Binder replacements at a proline-rich surface of a bacterial DUF302 protein

The binder covered a patch of a bacterial DUF302 domain-containing protein made mostly of loops. Proline rings and exposed backbone formed much of this surface, alongside a pair of glutamates and an arginine on a neighbouring helix.

Target sequence: MSSHGIVRLESPYPFADTVQRLLAAFAEKSIKVFATIDQQAEARAVGLAMPPTTLIVFGNPKAGTPLMLANPQVGVDLPLKVLVCEPEPGQVAVFFTAASELVERHSLSPELAAGLVPAERLIAAVIGKSIGA

Starting minibinder, 93 residues: SDEAVAEVAENLGIAFRYLRKSMEGLPATLEELKEARERLAEEGGEEAAEEVERLRLYARGFVDNIKESIKTIQVLIKTPAYRELLRRVFGIN

The binder's first helix lay across the target loops L48–P52 and E86–P89. Its second helix reached from target P12–P14, past P89 and G90, to R44 and G47. Every gain, loss or lack of change described here was estimated by computation, as were the structures, and none was measured. Each variant was made from the running best, initially the starting design, and compared with it. All replacements were in the binder.

1. Y18W/S22N/V63I changed a tyrosine that lay against target P51, P52, E88 and P89 and hydrogen-bonded to the E86 backbone. Binder S22 touched target P89, and V63 had no lasting contact. Computed binding stayed about level, and the starting design was retained. W18 covered similar ground without the hydrogen bond, and N22 still met P89, so the broader ring may have offset the lost bond.

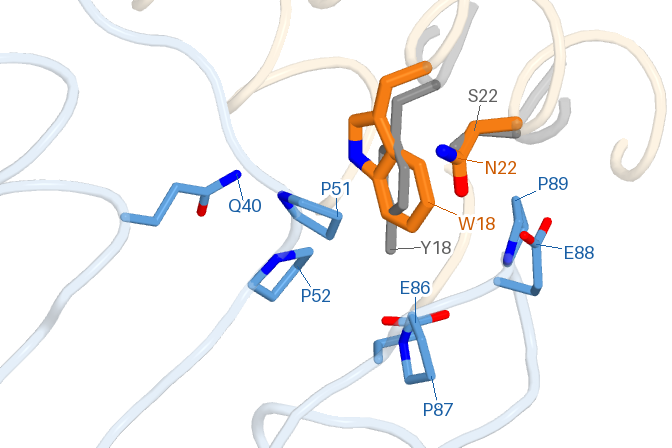
Y18W/S22N near target P51, P52 and E86–P89, with old side chains gray, new ones orange and target residues blue. Here and below, any dashes link polar atoms that lie close in one sampled model; the text counts only contacts that most of the models share.

2. N11R/K21V/E68S replaced N11, which touched target L48 and hydrogen-bonded to the A49 backbone; K21, which rested on target P89; and E68, which held target R44 by a salt bridge and a backbone hydrogen bond. The variant was a far poorer predicted binder. It could not be placed reliably on the target, leaving the cause unresolved.

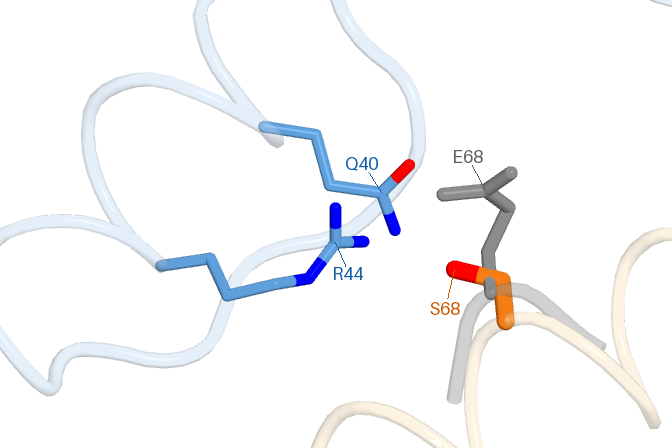
E68S overlaid on the earlier pose, beside target Q40 and R44.

3. N11W/R17Y put aromatic rings in place of the asparagine bonded to target A49 and an arginine paired with target E88. Computed binding went down sharply. No dependable complex emerged, though the loss of either polar link could have contributed.

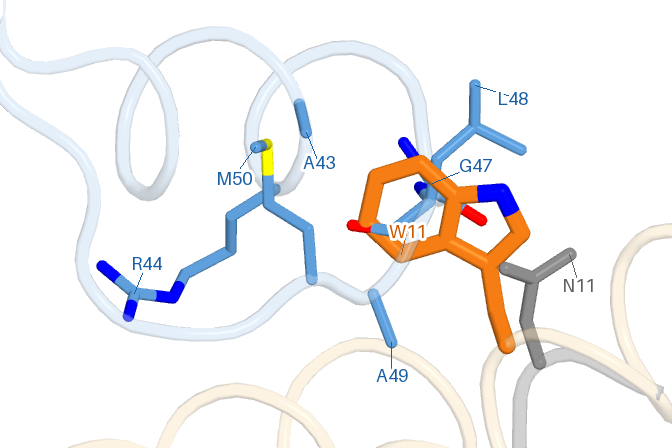
N11W overlaid on the earlier pose, near target G47–M50.

4. E7W/L57I/L76I altered residues resting on target L48, P14 and G47, respectively. The combination was predicted to impair binding. W7 and I57 kept their partners, but I76 only grazed G47, and binder Y58 stopped packing against target P12 and Y13. Isoleucine branches closer to the backbone than leucine and may have fitted less snugly.

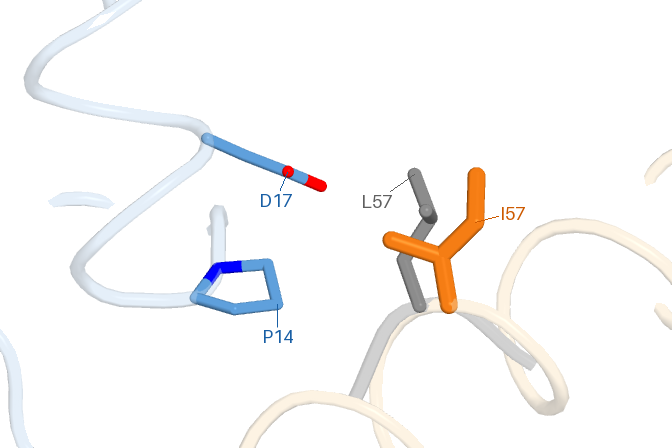
L57I beside target P14 and D17.

5. A15Y/Y58G/E68K changed an alanine that brushed target A49, the glutamate paired with target R44, and a tyrosine that covered target P12–P14 and G90 while hydrogen-bonding to the P12 backbone. Computed binding fell steeply, and the placement was uncertain. Removing the ring, putting lysine near arginine and crowding position 15 were all plausible causes.

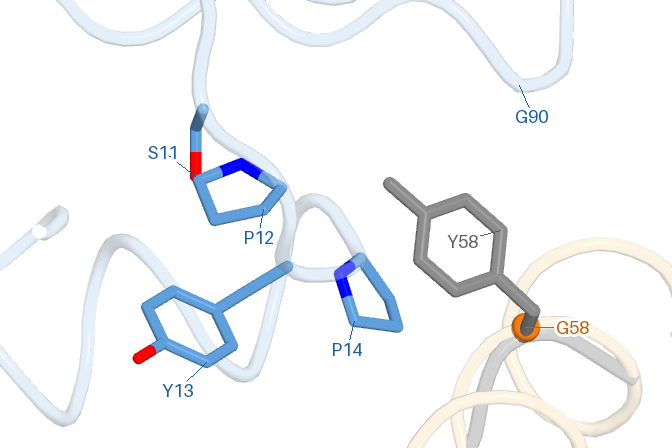
Y58G overlaid on the earlier pose, near target P12–P14 and G90.

6. N11L/L57M/K71W replaced residues that met target L48 and A49, P14, and R44, respectively. This was a much poorer predicted binder, with no trustworthy arrangement to inspect. A leucine side chain cannot hydrogen-bond as asparagine does, but its effect could not be separated from the others.

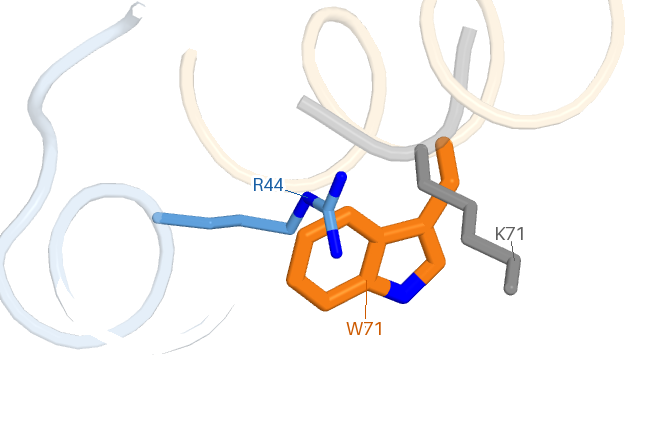
K71W overlaid on the earlier pose, beside target R44.

7. D64N/N65D moved a negative charge from position 64, which had no steady partner, to position 65, where asparagine had hydrogen-bonded to target E86. Computed binding went up, and the variant became the running best. Binder Y18 gained a hydrogen bond to E86, yet D65 sat near that same negative residue and Y58 lost its packing on target Y13. The contacts did not readily explain the gain.

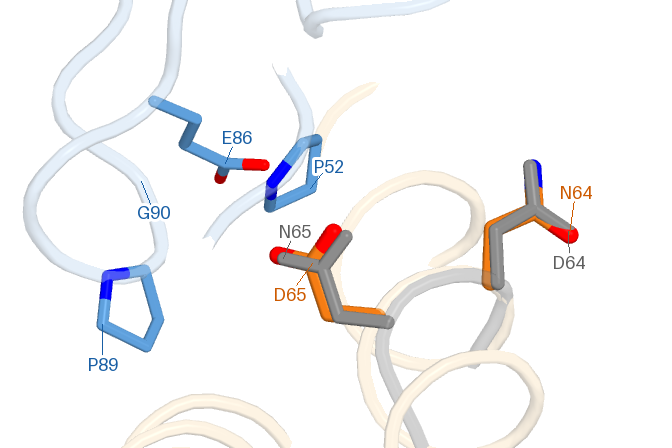
D64N/N65D with target P52, E86, P89 and G90.

8. Y58W/T72D changed a tyrosine that by now only skimmed target P12 and P14, and a threonine that hydrogen-bonded to target R44 and touched A49. The pair was predicted to improve binding and was carried forward. W58 lay against target P12–P14 and G90 and bonded to the P12 backbone, while D72 formed a salt bridge with R44 and still touched A49. The larger ring, the charge pairing or both probably helped.

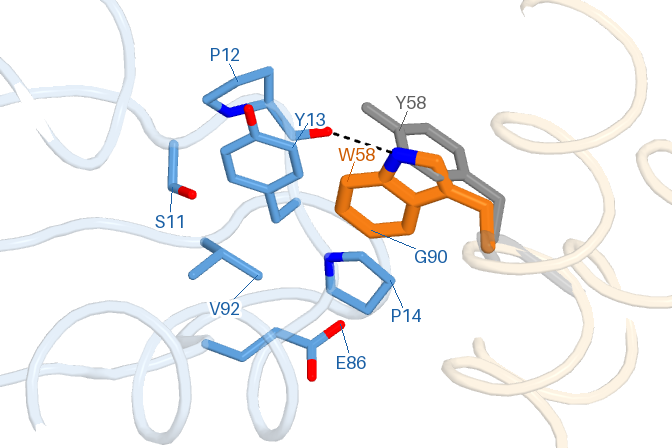
Y58W among target P12–P14, G90 and V92.

9. S22L/G25R/Y82F replaced a serine on target P89 and two residues without lasting target contacts. The result was a better predicted binder and the new running best. L22 stayed on P89, R25 hydrogen-bonded to its backbone, and F82 remained outside the interface. Binder L57 also reached target D17, and D72 bonded to target Q40. Arginine's long reach may have helped, although it was never tested alone.

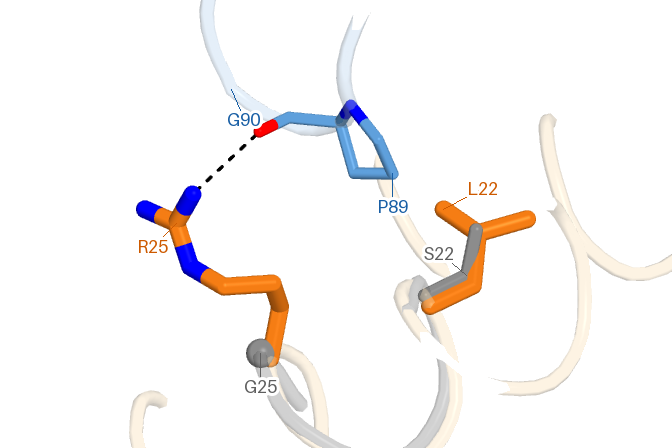
S22L/G25R beside target P89 and G90.

10. Y18W/D72Q altered the tyrosine bonded to the target E86 backbone and the aspartate engaging target Q40, R44 and A49. Computed binding went down. W18 again packed without the hydrogen bond, and Q72 bonded to the target M50 backbone but made no salt bridge. Since Y18W had been tolerated in variant 1, the lost charge seemed the likelier cause.

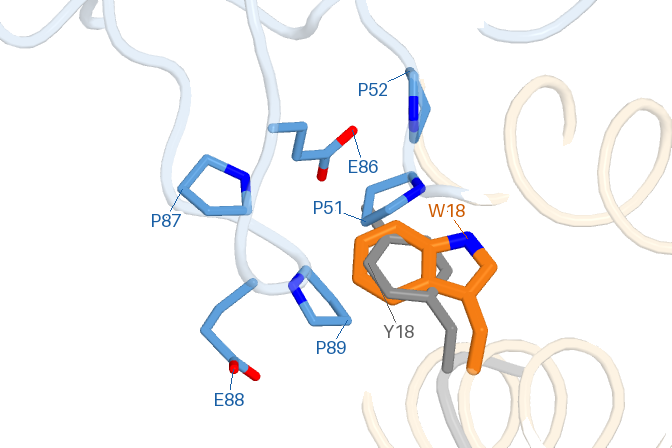
Y18W with target P51, P52 and E86–P89.

11. N64I/D65W changed an asparagine that grazed target A16 and the aspartate near target E86. The pair was predicted to impair binding severely. I64 had no steady partner, while W65 spread over target P51, P52, E86, E88 and P89. Binder Y18 lost its backbone bond and part of its packing, suggesting that the two rings competed for one site.

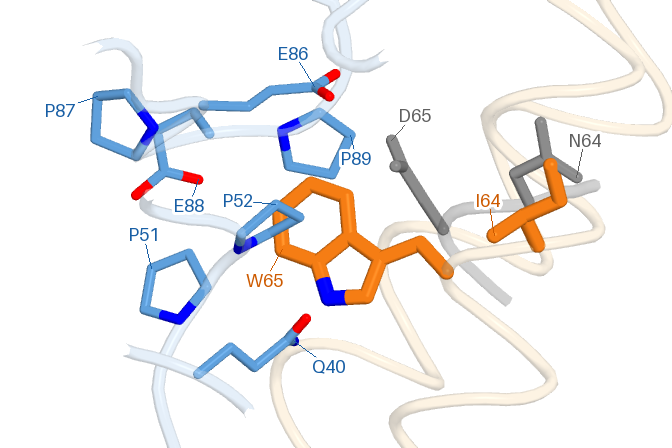
N64I/D65W near target P51, P52 and E86–P89.

12. L22S/F90L returned the leucine on target P89 to serine and changed a third-helix residue outside the interface. Computed binding was essentially unchanged, so the running best stood. S22 still touched P89, and although the recent contacts with target D17 and Q40 lapsed, leucine appeared dispensable at position 22.

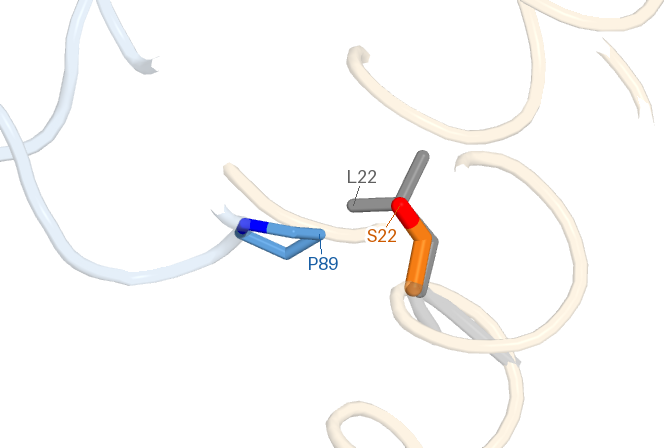
L22S beside target P89.

13. F62I/K71G/D72E replaced a phenylalanine on target P89 and G90, a lysine lying along target R44, and the aspartate paired with that arginine. A far poorer predicted binder resulted. I62 lost contact, G71 scarcely reached R44, and E72 bonded to target Q40 and the M50 backbone without a salt bridge. Negative charge alone apparently did not secure the R44 pairing.

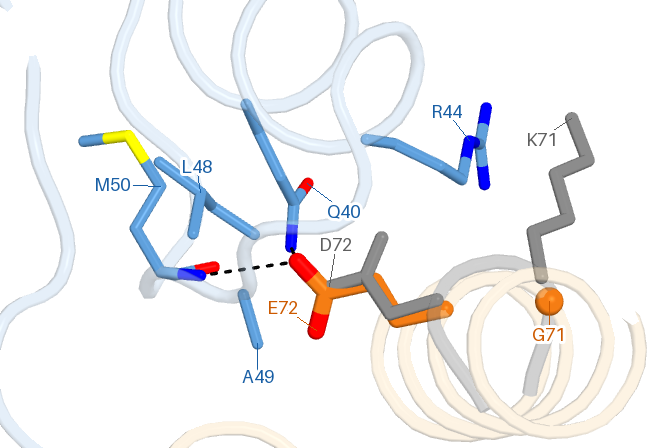
K71G/D72E with target Q40, R44 and L48–M50.

14. Y18N/K71E changed the tyrosine spanning target P51, P52, E88 and P89 and the lysine against target R44. Computed binding dropped a long way. N18 merely brushed P89, whereas E71 still lay against R44, and binder D72 lost its bond to target Q40. The missing ring was a likely cause, though E71 also added charge beside the binder's own acids.

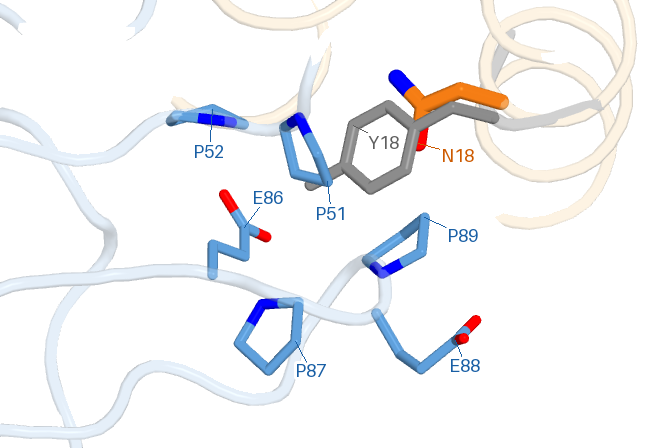
Y18N near target P51, P52 and E86–P89.

15. E7F/E68L/K71R altered a glutamate on target L48 and two partners of target R44. Together they were predicted to impair binding greatly. F7 stayed on L48, but L68 made no salt bridge and R71 put like charge close to R44. Packing along target G47–A49 also loosened, perhaps because the hold on R44 had helped to seat the binder.

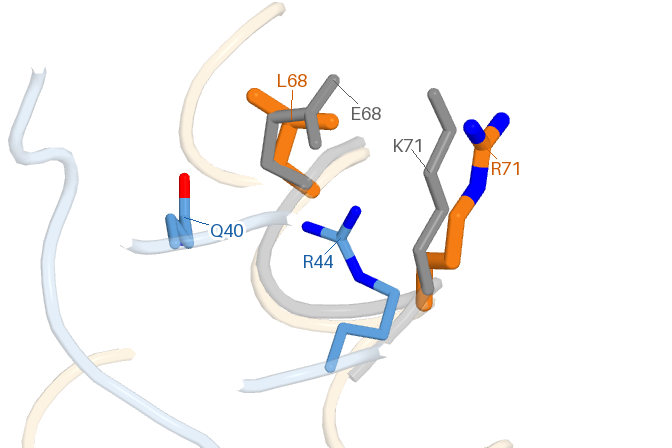
E68L/K71R beside target Q40 and R44.

16. N11I/F62L/E68Y replaced residues engaging target L48 and A49, P89 and G90, and R44, respectively. Computed binding went far down. I11 and Y68 made only glancing contacts, and L62 made no lasting one. The new side chains seemingly offered little in exchange for the lost polar bonds and ring packing.

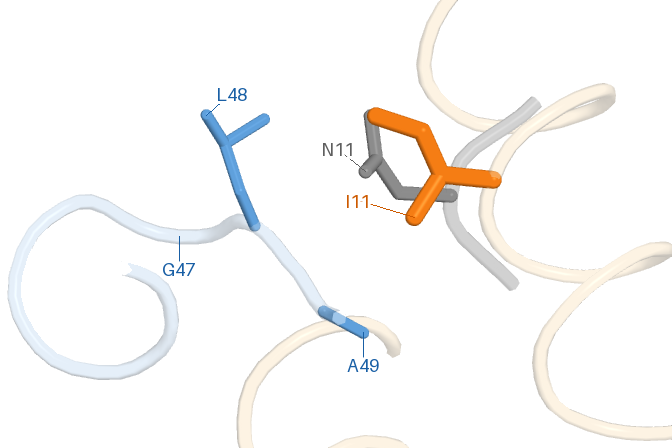
N11I beside target G47–A49.

17. W58H/D65Y changed the tryptophan covering target P12–P14, G90 and V92 and the aspartate near target E86. The variant was a much poorer predicted binder, and its position on the target was uncertain. A smaller ring at 58 may have covered too little, or tyrosine at 65 may have crowded binder Y18.

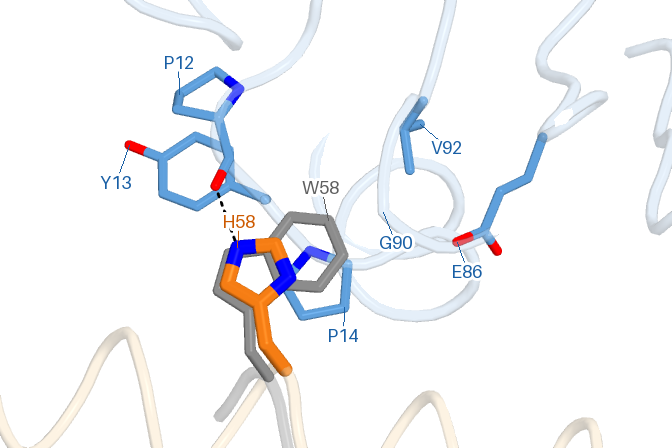
W58H overlaid on the earlier pose, near target P12–P14, G90 and V92.

18. I14L/F62D/E68R altered residues touching target A49, P89 and G90, and R44, respectively. Computed binding went down. L14 and D62 had no steady contacts, while R68 left R44 to touch target F15 and hydrogen-bond to Q40. Those new contacts may have softened the loss.

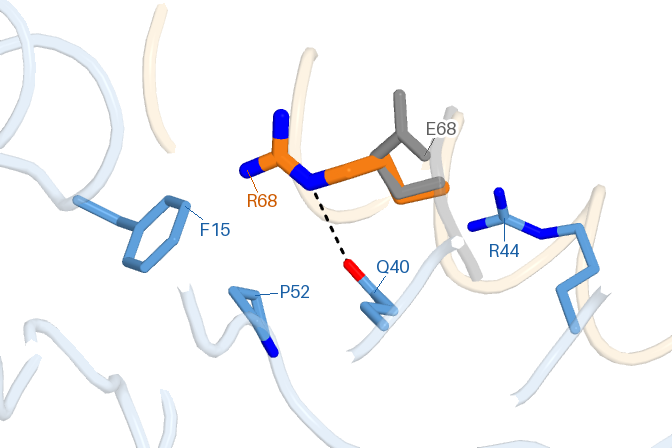
E68R with target F15, Q40, R44 and P52.

The overall best was variant 9, which carried S22L/G25R/Y58W/D64N/N65D/T72D/Y82F. It was a far better predicted binder than the starting design, and its interface was modelled with confidence.

Final sequence: SDEAVAEVAENLGIAFRYLRKLMERLPATLEELKEARERLAEEGGEEAAEEVERLRLWARGFVNDIKESIKDIQVLIKTPAFRELLRRVFGIN

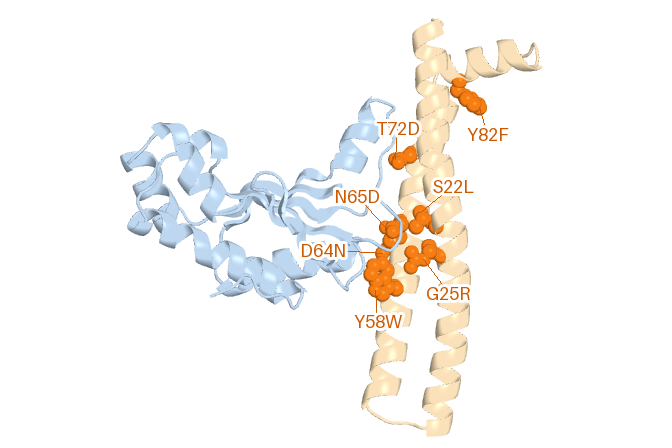
The whole final complex, with the target pale blue, the binder pale orange and side chains that differ from the start as orange spheres.

The predictions favored aromatic binder residues over the target's prolines: Y18 across P51, P52 and P89, W58 on P12–P14, and F62 against P89 and G90. They also favored hydrogen bonds to exposed target backbone, from binder N11 to A49, Y18 to E86, W58 to P12 and possibly R25 to P89. Around target R44, the preferred arrangement was E68 and a short acid, D72, with K71 alongside. Aspartate suited binder position 65 for unclear reasons, and position 22 was permissive. Because replacements always came in groups, these individual preferences remained inferences. On that basis, the predictions argued against replacing N11 or K71, shrinking the rings at 18, 58 or 62, putting a bulky ring at 65, or giving up either salt bridge to target R44.